The starting design was a helical minibinder of 93 residues, modelled against an ACT domain-containing protein from Solirubrobacter.

Target sequence: MLLLPPGVAPSSVTRLSVQVLDQPGVLLRVLGICQRRGARVLAMTYAADRIELAVSADERHLNLLRGRLEGAVDVLGVVAR

Starting binder sequence: SEAEKRAILVEKLSAILKENRDKIQKLANNTITEKEIEELENKILKMIEALPPSEIAEKAKKDLEAAKKEGSPGSLYKFLKKLANAKLQLEAQ

The two are predicted to dock like this:
Amino acid sequence: MLLLPPGVAPSSVTRLSVQVLDQPGVLLRVLGICQRRGARVLAMTYAADRIELAVSADERHLNLLRGRLEGAVDVLGVVAR
Amino acid sequence: SEAEKRAILVEKLSAILKENRDKIQKLANNTITEKEIEELENKILKMIEALPPSEIAEKAKKDLEAAKKEGSPGSLYKFLKKLANAKLQLEAQ
């Protein structure tokens, strides 16, 4: 269960599943893209060539974020849940 | 059951990506040789043929054949991205 910081509504949280190639630097690249795109990362797990994210961002910026993640080195795919 | 069929497909699609990780990396960074592309295509085809019957298995087979016909490393990489996204979408159901 994801515990939310004060001021973050549950409806503003989007979960992203990111399929990656498990190479040095891919985690930091994914998180760096989130940071540069103004998405607040509330939770993250990384295991078995997959990064699971809970992020807070508006819908327009989420679509742009997903495109940037999809095109990143060692990222094979991104799906919102 | 539907959930069991989905879980089996996810497991097998994950294996395709995991077992071919090194060649997929070479494909992504343009360091793959033509011999390695052929080896990758052949192994992926065998693994797709081992999938249980499903619309996803049939689509994966057709998409791989289309990528082979185009014959570029980029077309094979795009196919692999489609496969990864299909797996992620199954997991999200």
């Amino acid at each position: 269960m994801l515990l939310l910081p004060p001021g973050v509504a549950p409806s503003s949280v989007t979960r992203l599943s990111v399929q990656v190639l498990d190479q040095p630097g891919v985690l930091l690249r994914v998180l760096g893209i989130c940071q540069r795109r103004g998405a607040r990362v509330l939770a993250m797990t990384y295991a078995a060539d997959r990064i699971e994210l809970a992020v807070s961002a508006d819908e327009r910026h989420l679509n742009l974020l997903r495109g940037r993640l999809e095109g990143a080195v060692d990222v094979l795919g991104v799906v919102a849940r | 059951s539907e959930a069991e069929k989905r879980a089996i497909l996810v497991e097998k699609l994950s294996a395709i990506l995991k077992e071919n990780r090194d060649k997929i990396q070479k494909l992504a960074n343009n360091t793959i040789t033509e011999k390695e592309i052929e080896e990758l295509e052949n192994k992926i085809l065998k693994m797709i043929e081992a999938l249980p019957p499903s619309e996803i298995a049939e689509k994966a087979k057709k998409d791989l054949e289309a990528a082979k016909k185009e014959g570029s490393p980029g077309s094979l990489y795009k196919f692999l991205k489609k496969l990864a996204n299909a797996k992620l979408q199954l997991e999200a159901q």

The binder met the target through helices 1 and 4. On helix 1, L17 lay against the target's Q19, while R21, I24 and Q25 engaged the target loop from L21 to Q23. On helix 4, Y77, K81 and A84 gathered around the target's L76, and N85 hydrogen-bonded to its E70 and the backbone of its V78. Further along, the binder's L88 rested on the target's strands, flanked by K87 and E91 near the target's R50.

All structures and binding effects described here were computed, and none was measured. Each step made substitutions in the best design so far, called the reference.

## Step 1: K87R/L88R

K87R/L88R ranked far lower than the starting design and could not be placed reliably on the target. K87 had hydrogen-bonded to the target's Q19, and L88 had nestled among S17, Q19, R50 and G77 to V79. Arginine at 88 probably brought unwelcome charge to a snug site beside R50, although the substitutions were not separated.

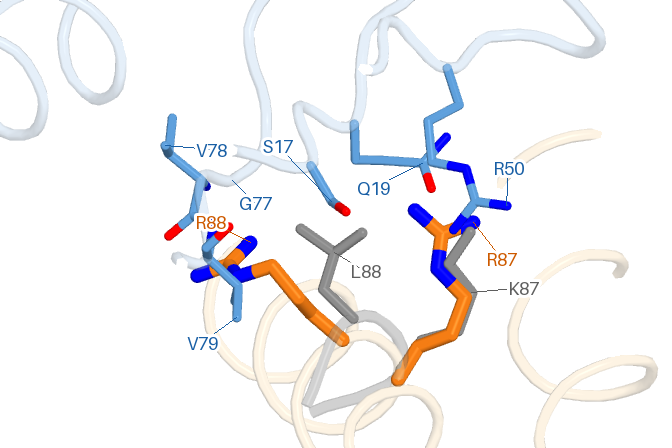
K87R/L88R laid onto the earlier pose near the target's Q19, R50 and V79, with old side chains gray, new ones orange and target residues blue. The close-ups each come from a single predicted structure, whose polar contacts are dashed; some don't hold up in repeat predictions, and the text doesn't count them.

## Step 2: R21K/A84F

R21K/A84F was predicted to bind more tightly and became the reference. K21 exchanged arginine's backbone hydrogen bond to the target's D22 for a salt bridge with D49. F84 offered the target's L76 a larger nonpolar surface, but lost alanine's contact with Q19. The binder's L17 also reached D49 and L76, while its N85 met G77 and released E70. Either substitution could have supplied the gain.

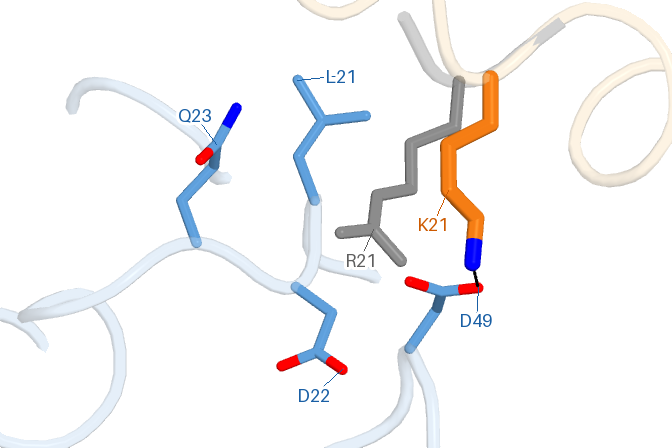
R21K beside the target's D22 and D49.

## Step 3: K81H/K87Y

With K81H/K87Y, predicted affinity fell sharply, and no dependable binding arrangement emerged. K81 had lain along the target's L76 and donated hydrogen bonds to the backbone of E70 and V75; K87 had bonded to Q19. Rigid rings may have been unable to reproduce the reach of these flexible lysines.

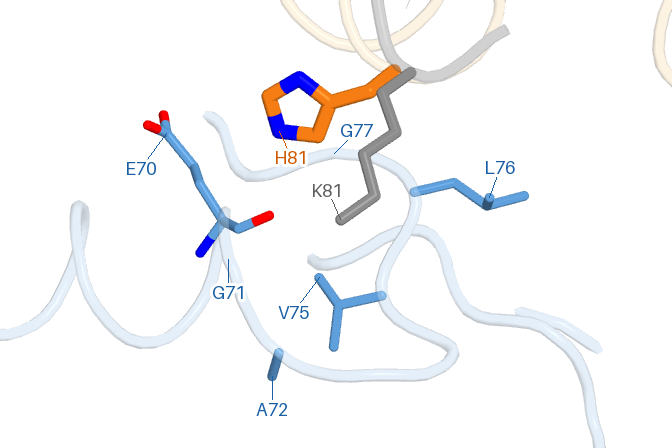
K81H laid onto the earlier pose near the target's E70, V75 and L76.

## Step 4: Q25H/F84M

Q25H/F84M ranked about level with the reference and was not retained. H25 kept the target's Q23, left L21 and hydrogen-bonded to D74, while M84 touched Q19 as well as L76. The binder's L17 lost D49, and its L88 lost S17. Gains and losses may have cancelled.

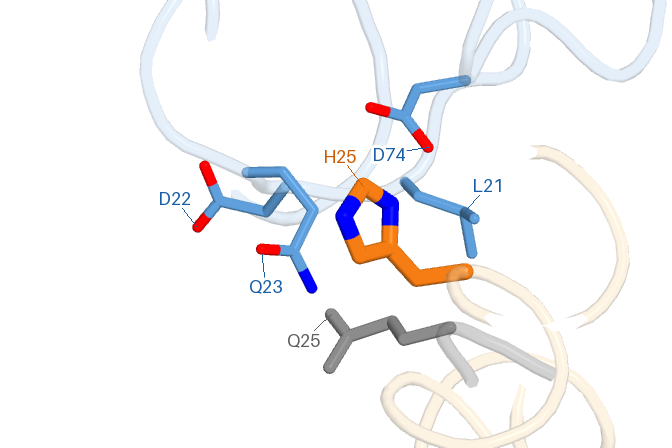
Q25H among the target's L21, Q23 and D74.

## Step 5: E91Y

E91Y was predicted to bind far more weakly, and its position on the target was uncertain. The glutamate on helix 4 had formed a salt bridge with the target's R50. Tyrosine can stack against arginine but is neutral, so the lost charge pairing was a likely cause.

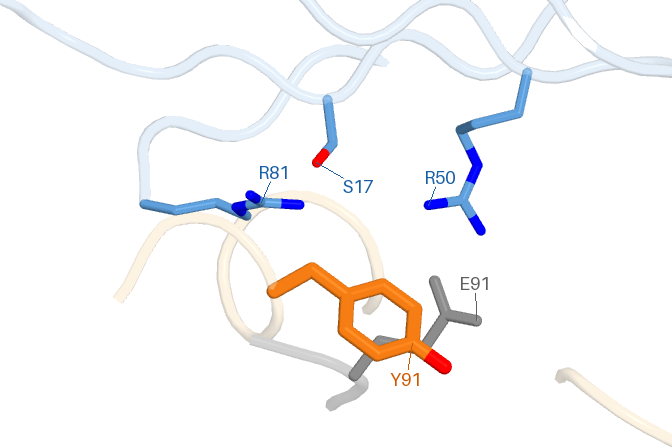
E91Y laid onto the earlier pose near the target's S17, R50 and R81.

## Step 6: E91R

E91R ranked far lower, with no trustworthy model of the complex. It replaced the acidic partner of the target's R50 with a like charge, where the binder's K87 was already close by. Together with E91Y, this suggested that a negative charge mattered here.

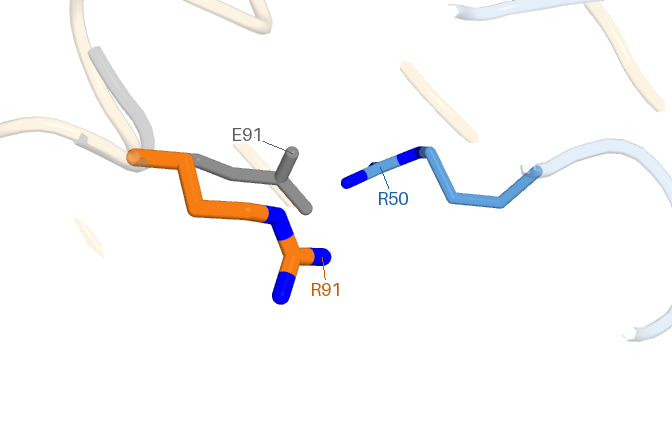
E91R laid onto the earlier pose beside the target's R50.

## Step 7: I24Y/F84W

Predicted affinity dropped steeply with I24Y/F84W, and the docking became unreliable. I24 had rested against the target's L21, and F84 against its L76. Both substitutions added bulk at existing nonpolar contacts, and either might have held the helices away from the surface.

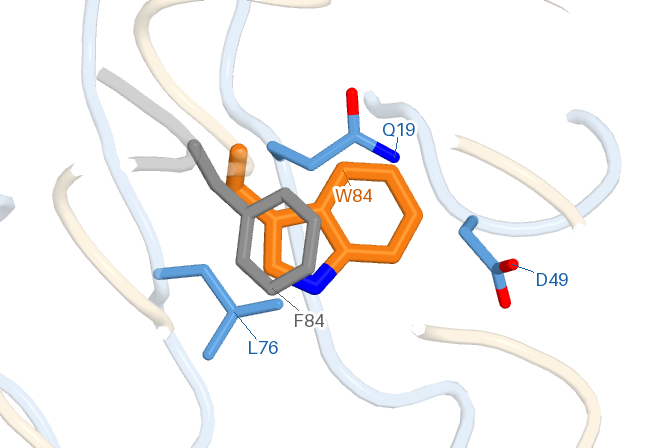
F84W near the target's Q19, D49 and L76.

## Step 8: N85D/K87R

N85D/K87R was predicted to bind much more weakly and found no well-defined placement. N85 had touched the target's G77 and hydrogen-bonded to the V78 backbone. Aspartate would add negative charge near the target's E70, while arginine could have disturbed the bond from position 87 to Q19. Their contributions could not be distinguished.

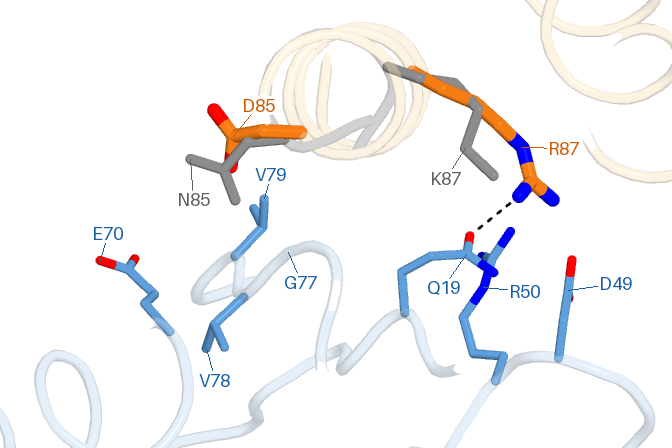
N85D/K87R near the target's Q19, R50, E70 and V78.

## Step 9: F84A/L88I

F84A/L88I ranked far below the reference, leaving the binding geometry unresolved. Alanine removed the ring that had covered the target's L76, but the starting design had docked with alanine there. Suspicion therefore fell more on isoleucine, whose branch near the backbone might fit poorly between the target's Q19 and V79.

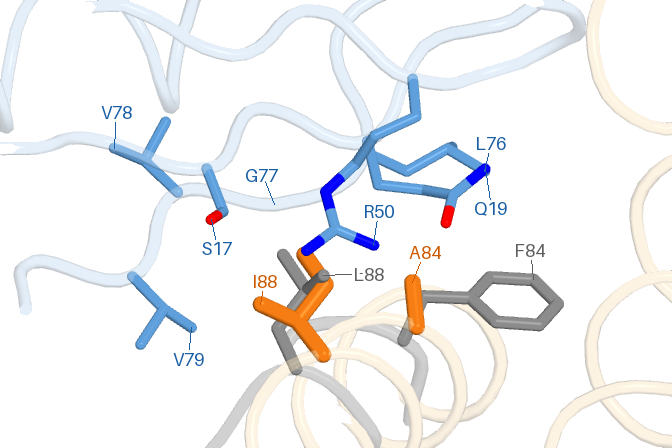
F84A/L88I facing the target's Q19, L76 and V79.

## Step 10: L17V

L17V caused a large fall in predicted affinity. Leucine on helix 1 had sat against the target's Q19, D49 and L76, whereas valine only grazed L21, D49 and L76. The binder's L88 also lost S17. Valine was apparently too short to fill this space, despite being nonpolar.

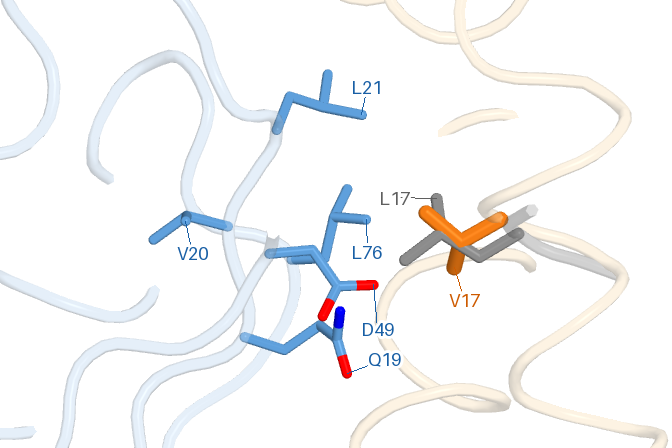
L17V among the target's Q19, L21, D49 and L76.

## Step 11: L88T

L88T was predicted to bind far more weakly, and no convincing complex formed. Here position 88 changed alone. The shorter, more polar threonine probably could not span the target's strands from S17 and R50 to V79, as leucine had.

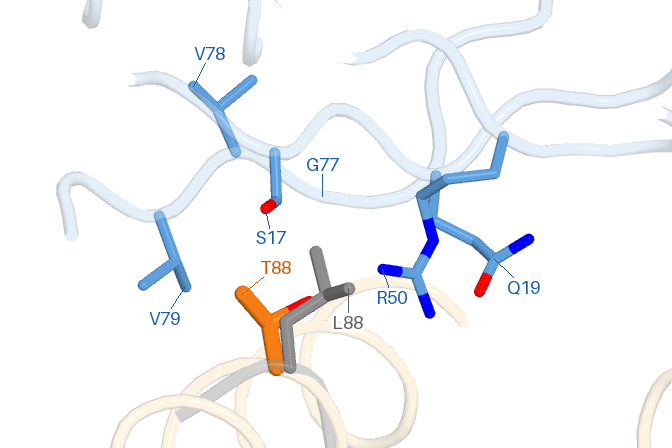
L88T laid onto the earlier pose near the target's S17, Q19, R50 and V79.

## Step 12: Y77F/L88F

Y77F/L88F ranked much lower, with its orientation on the target in doubt. Y77, which had leaned on the target's L76, lost only its hydroxyl, while position 88 gained a broad, flat ring. Crowding against the target's strands was plausible, though a cost from Y77F could not be excluded.

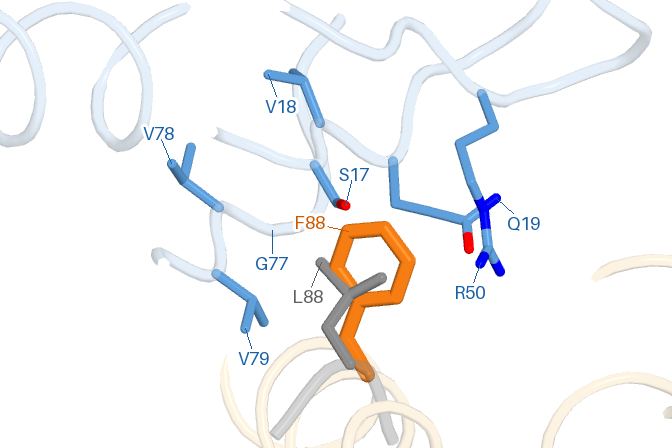
L88F near the target's S17, Q19, R50 and V79.

## Step 13: L88V

Predicted affinity fell a long way with L88V. Valine kept the target's Q19 and V79 but no longer reached S17, R50, G77 or V78. The binder's A92 came against V79, and its L17 lost D49. Nonpolar character alone seemed insufficient without leucine's length and shape.

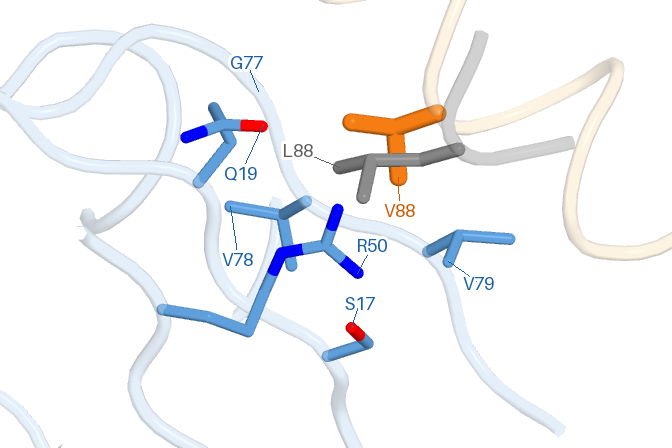
L88V beside the target's Q19, R50 and V79.

## Step 14: N85T

N85T was predicted to bind far more tightly and became the reference, retaining R21K/A84F. Asparagine had contacted the target's G77 and hydrogen-bonded to the V78 backbone, whereas threonine only brushed the stretch from L76 to V79. These contacts did not explain the gain. A more compact side chain may have let helix 4 settle more comfortably.

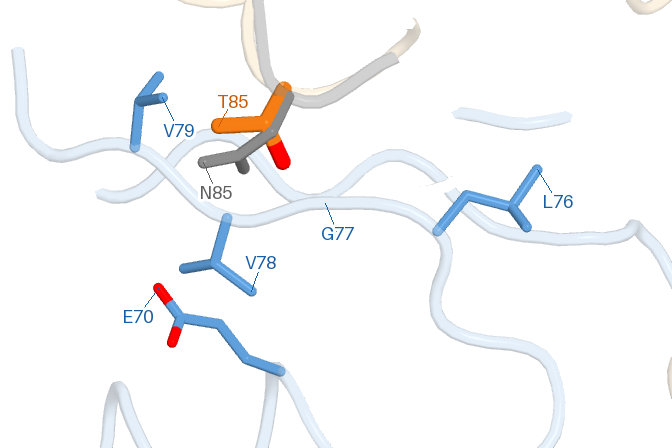
N85T alongside the target's L76, G77, V78 and V79.

## Step 15: I24T

I24T ranked far lower than the new reference. Threonine still touched the target's L21, but the binder's L17 lost Q19, D49 and L76. New backbone hydrogen bonds, from the binder's K21 to D22 and T85 to L76, did not compensate, nor did F84 meeting Q19. The smaller, polar residue may have altered how helix 1 sat.

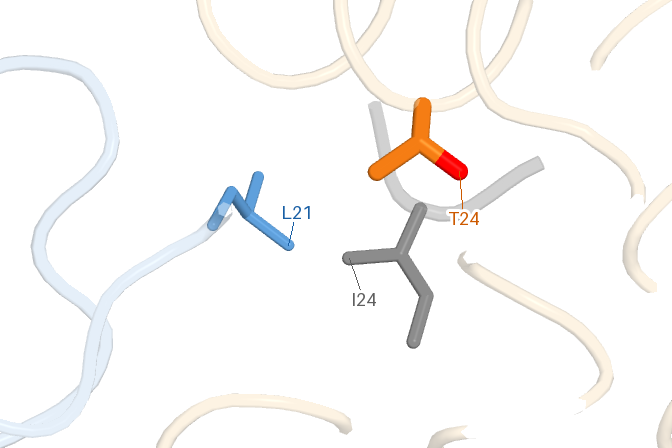
I24T against the target's L21.

## Step 16: L64I/F79L

L64I/F79L was predicted to bind more weakly. Neither position, on binder helices 3 and 4 respectively, made lasting contact with the target before or after. The interface offered no explanation, although a change in the binder's internal packing was possible.

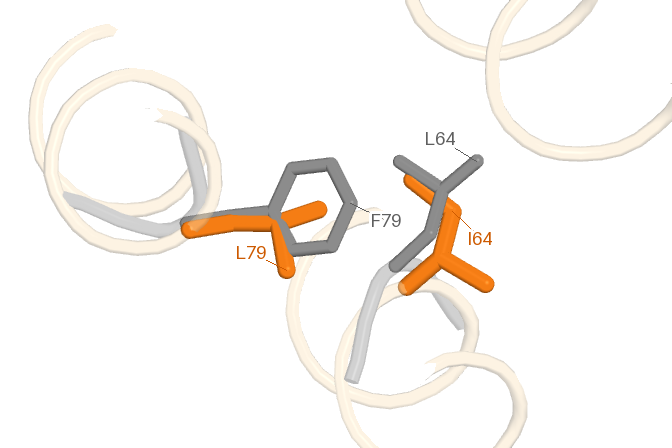
L64I/F79L, with no target residue near enough to be drawn.

## Step 17: K21R/L88K

With K21R/L88K, predicted affinity fell heavily, and the binder could not be positioned with any certainty. K21 had by then only skimmed the target's D22, and the starting design had accommodated arginine there. The likelier cause was lysine at 88, which put a positive charge into leucine's site beside the target's R50.

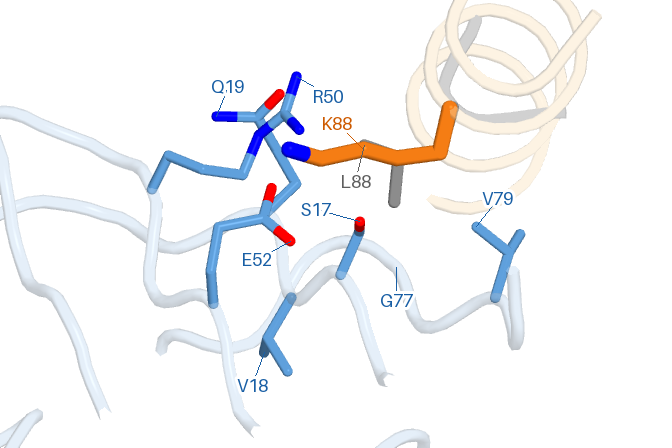
L88K laid onto the earlier pose near the target's Q19, R50 and V79.

## Step 18: K87Q

K87Q ranked far lower. Glutamine removed the like charge near the target's R50, but also lost the hydrogen bond to Q19 and kept no stable target contact. As with I24T, the binder's L17 left Q19, D49 and L76, while K21, F84 and T85 found new contacts. Lysine's bond to Q19 seemed to outweigh any repulsion.

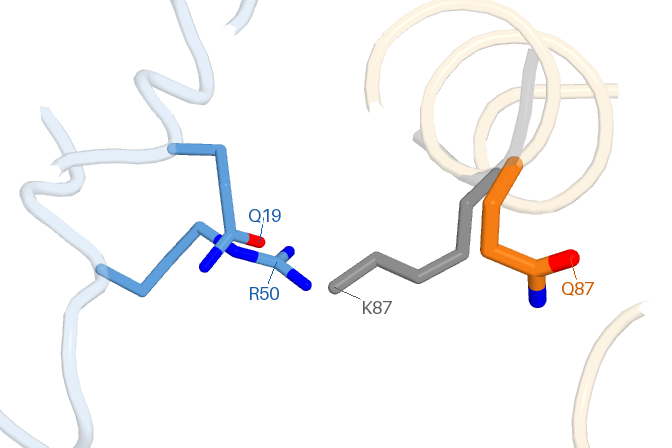
K87Q near the target's Q19 and R50.

## The resulting design

The best design was that of step 14, carrying R21K/A84F/N85T. It ranked far higher than the starting design, and its interface was modelled with confidence.

Final binder sequence: SEAEKRAILVEKLSAILKENKDKIQKLANNTITEKEIEELENKILKMIEALPPSEIAEKAKKDLEAAKKEGSPGSLYKFLKKLFTAKLQLEAQ

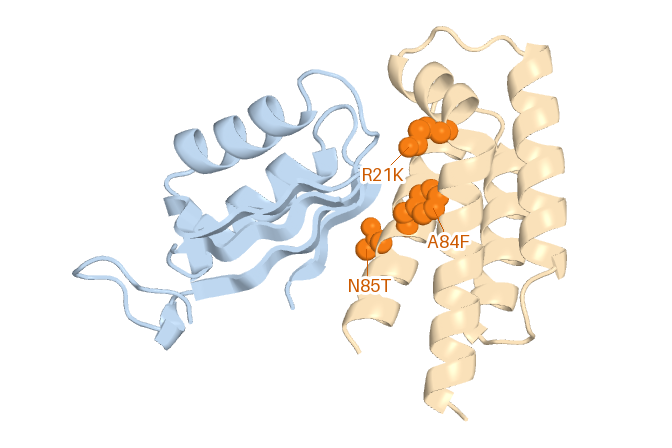
The whole final complex, with the target pale blue, the binder pale orange and the side chains of R21K/A84F/N85T as orange spheres.

The predictions favored a binder with closely fitted nonpolar side chains: leucine at 88 across the target's strands, leucine at 17 against Q19, D49 and L76, and isoleucine at 24 against L21. Shortening any of these was costly, and every variant replacing L88 ranked far lower. The target's L76 was also covered by the binder's Y77, K81 and F84, with methionine at 84 tolerated alongside Q25H. Threonine at 85 gave the only gain traceable to a single substitution.

Around this packing, the predictions favored glutamate at 91 to pair with the target's R50 and lysine at 87 to bond with Q19. Lysine at 81 reached the backbone of E70 and V75, although it was never changed alone. The computed results argued against removing or reversing the charge at 91 and, less directly because these came in pairs, against positive charge or a ring at 88 and extra aromatic bulk at 24 and 84 together.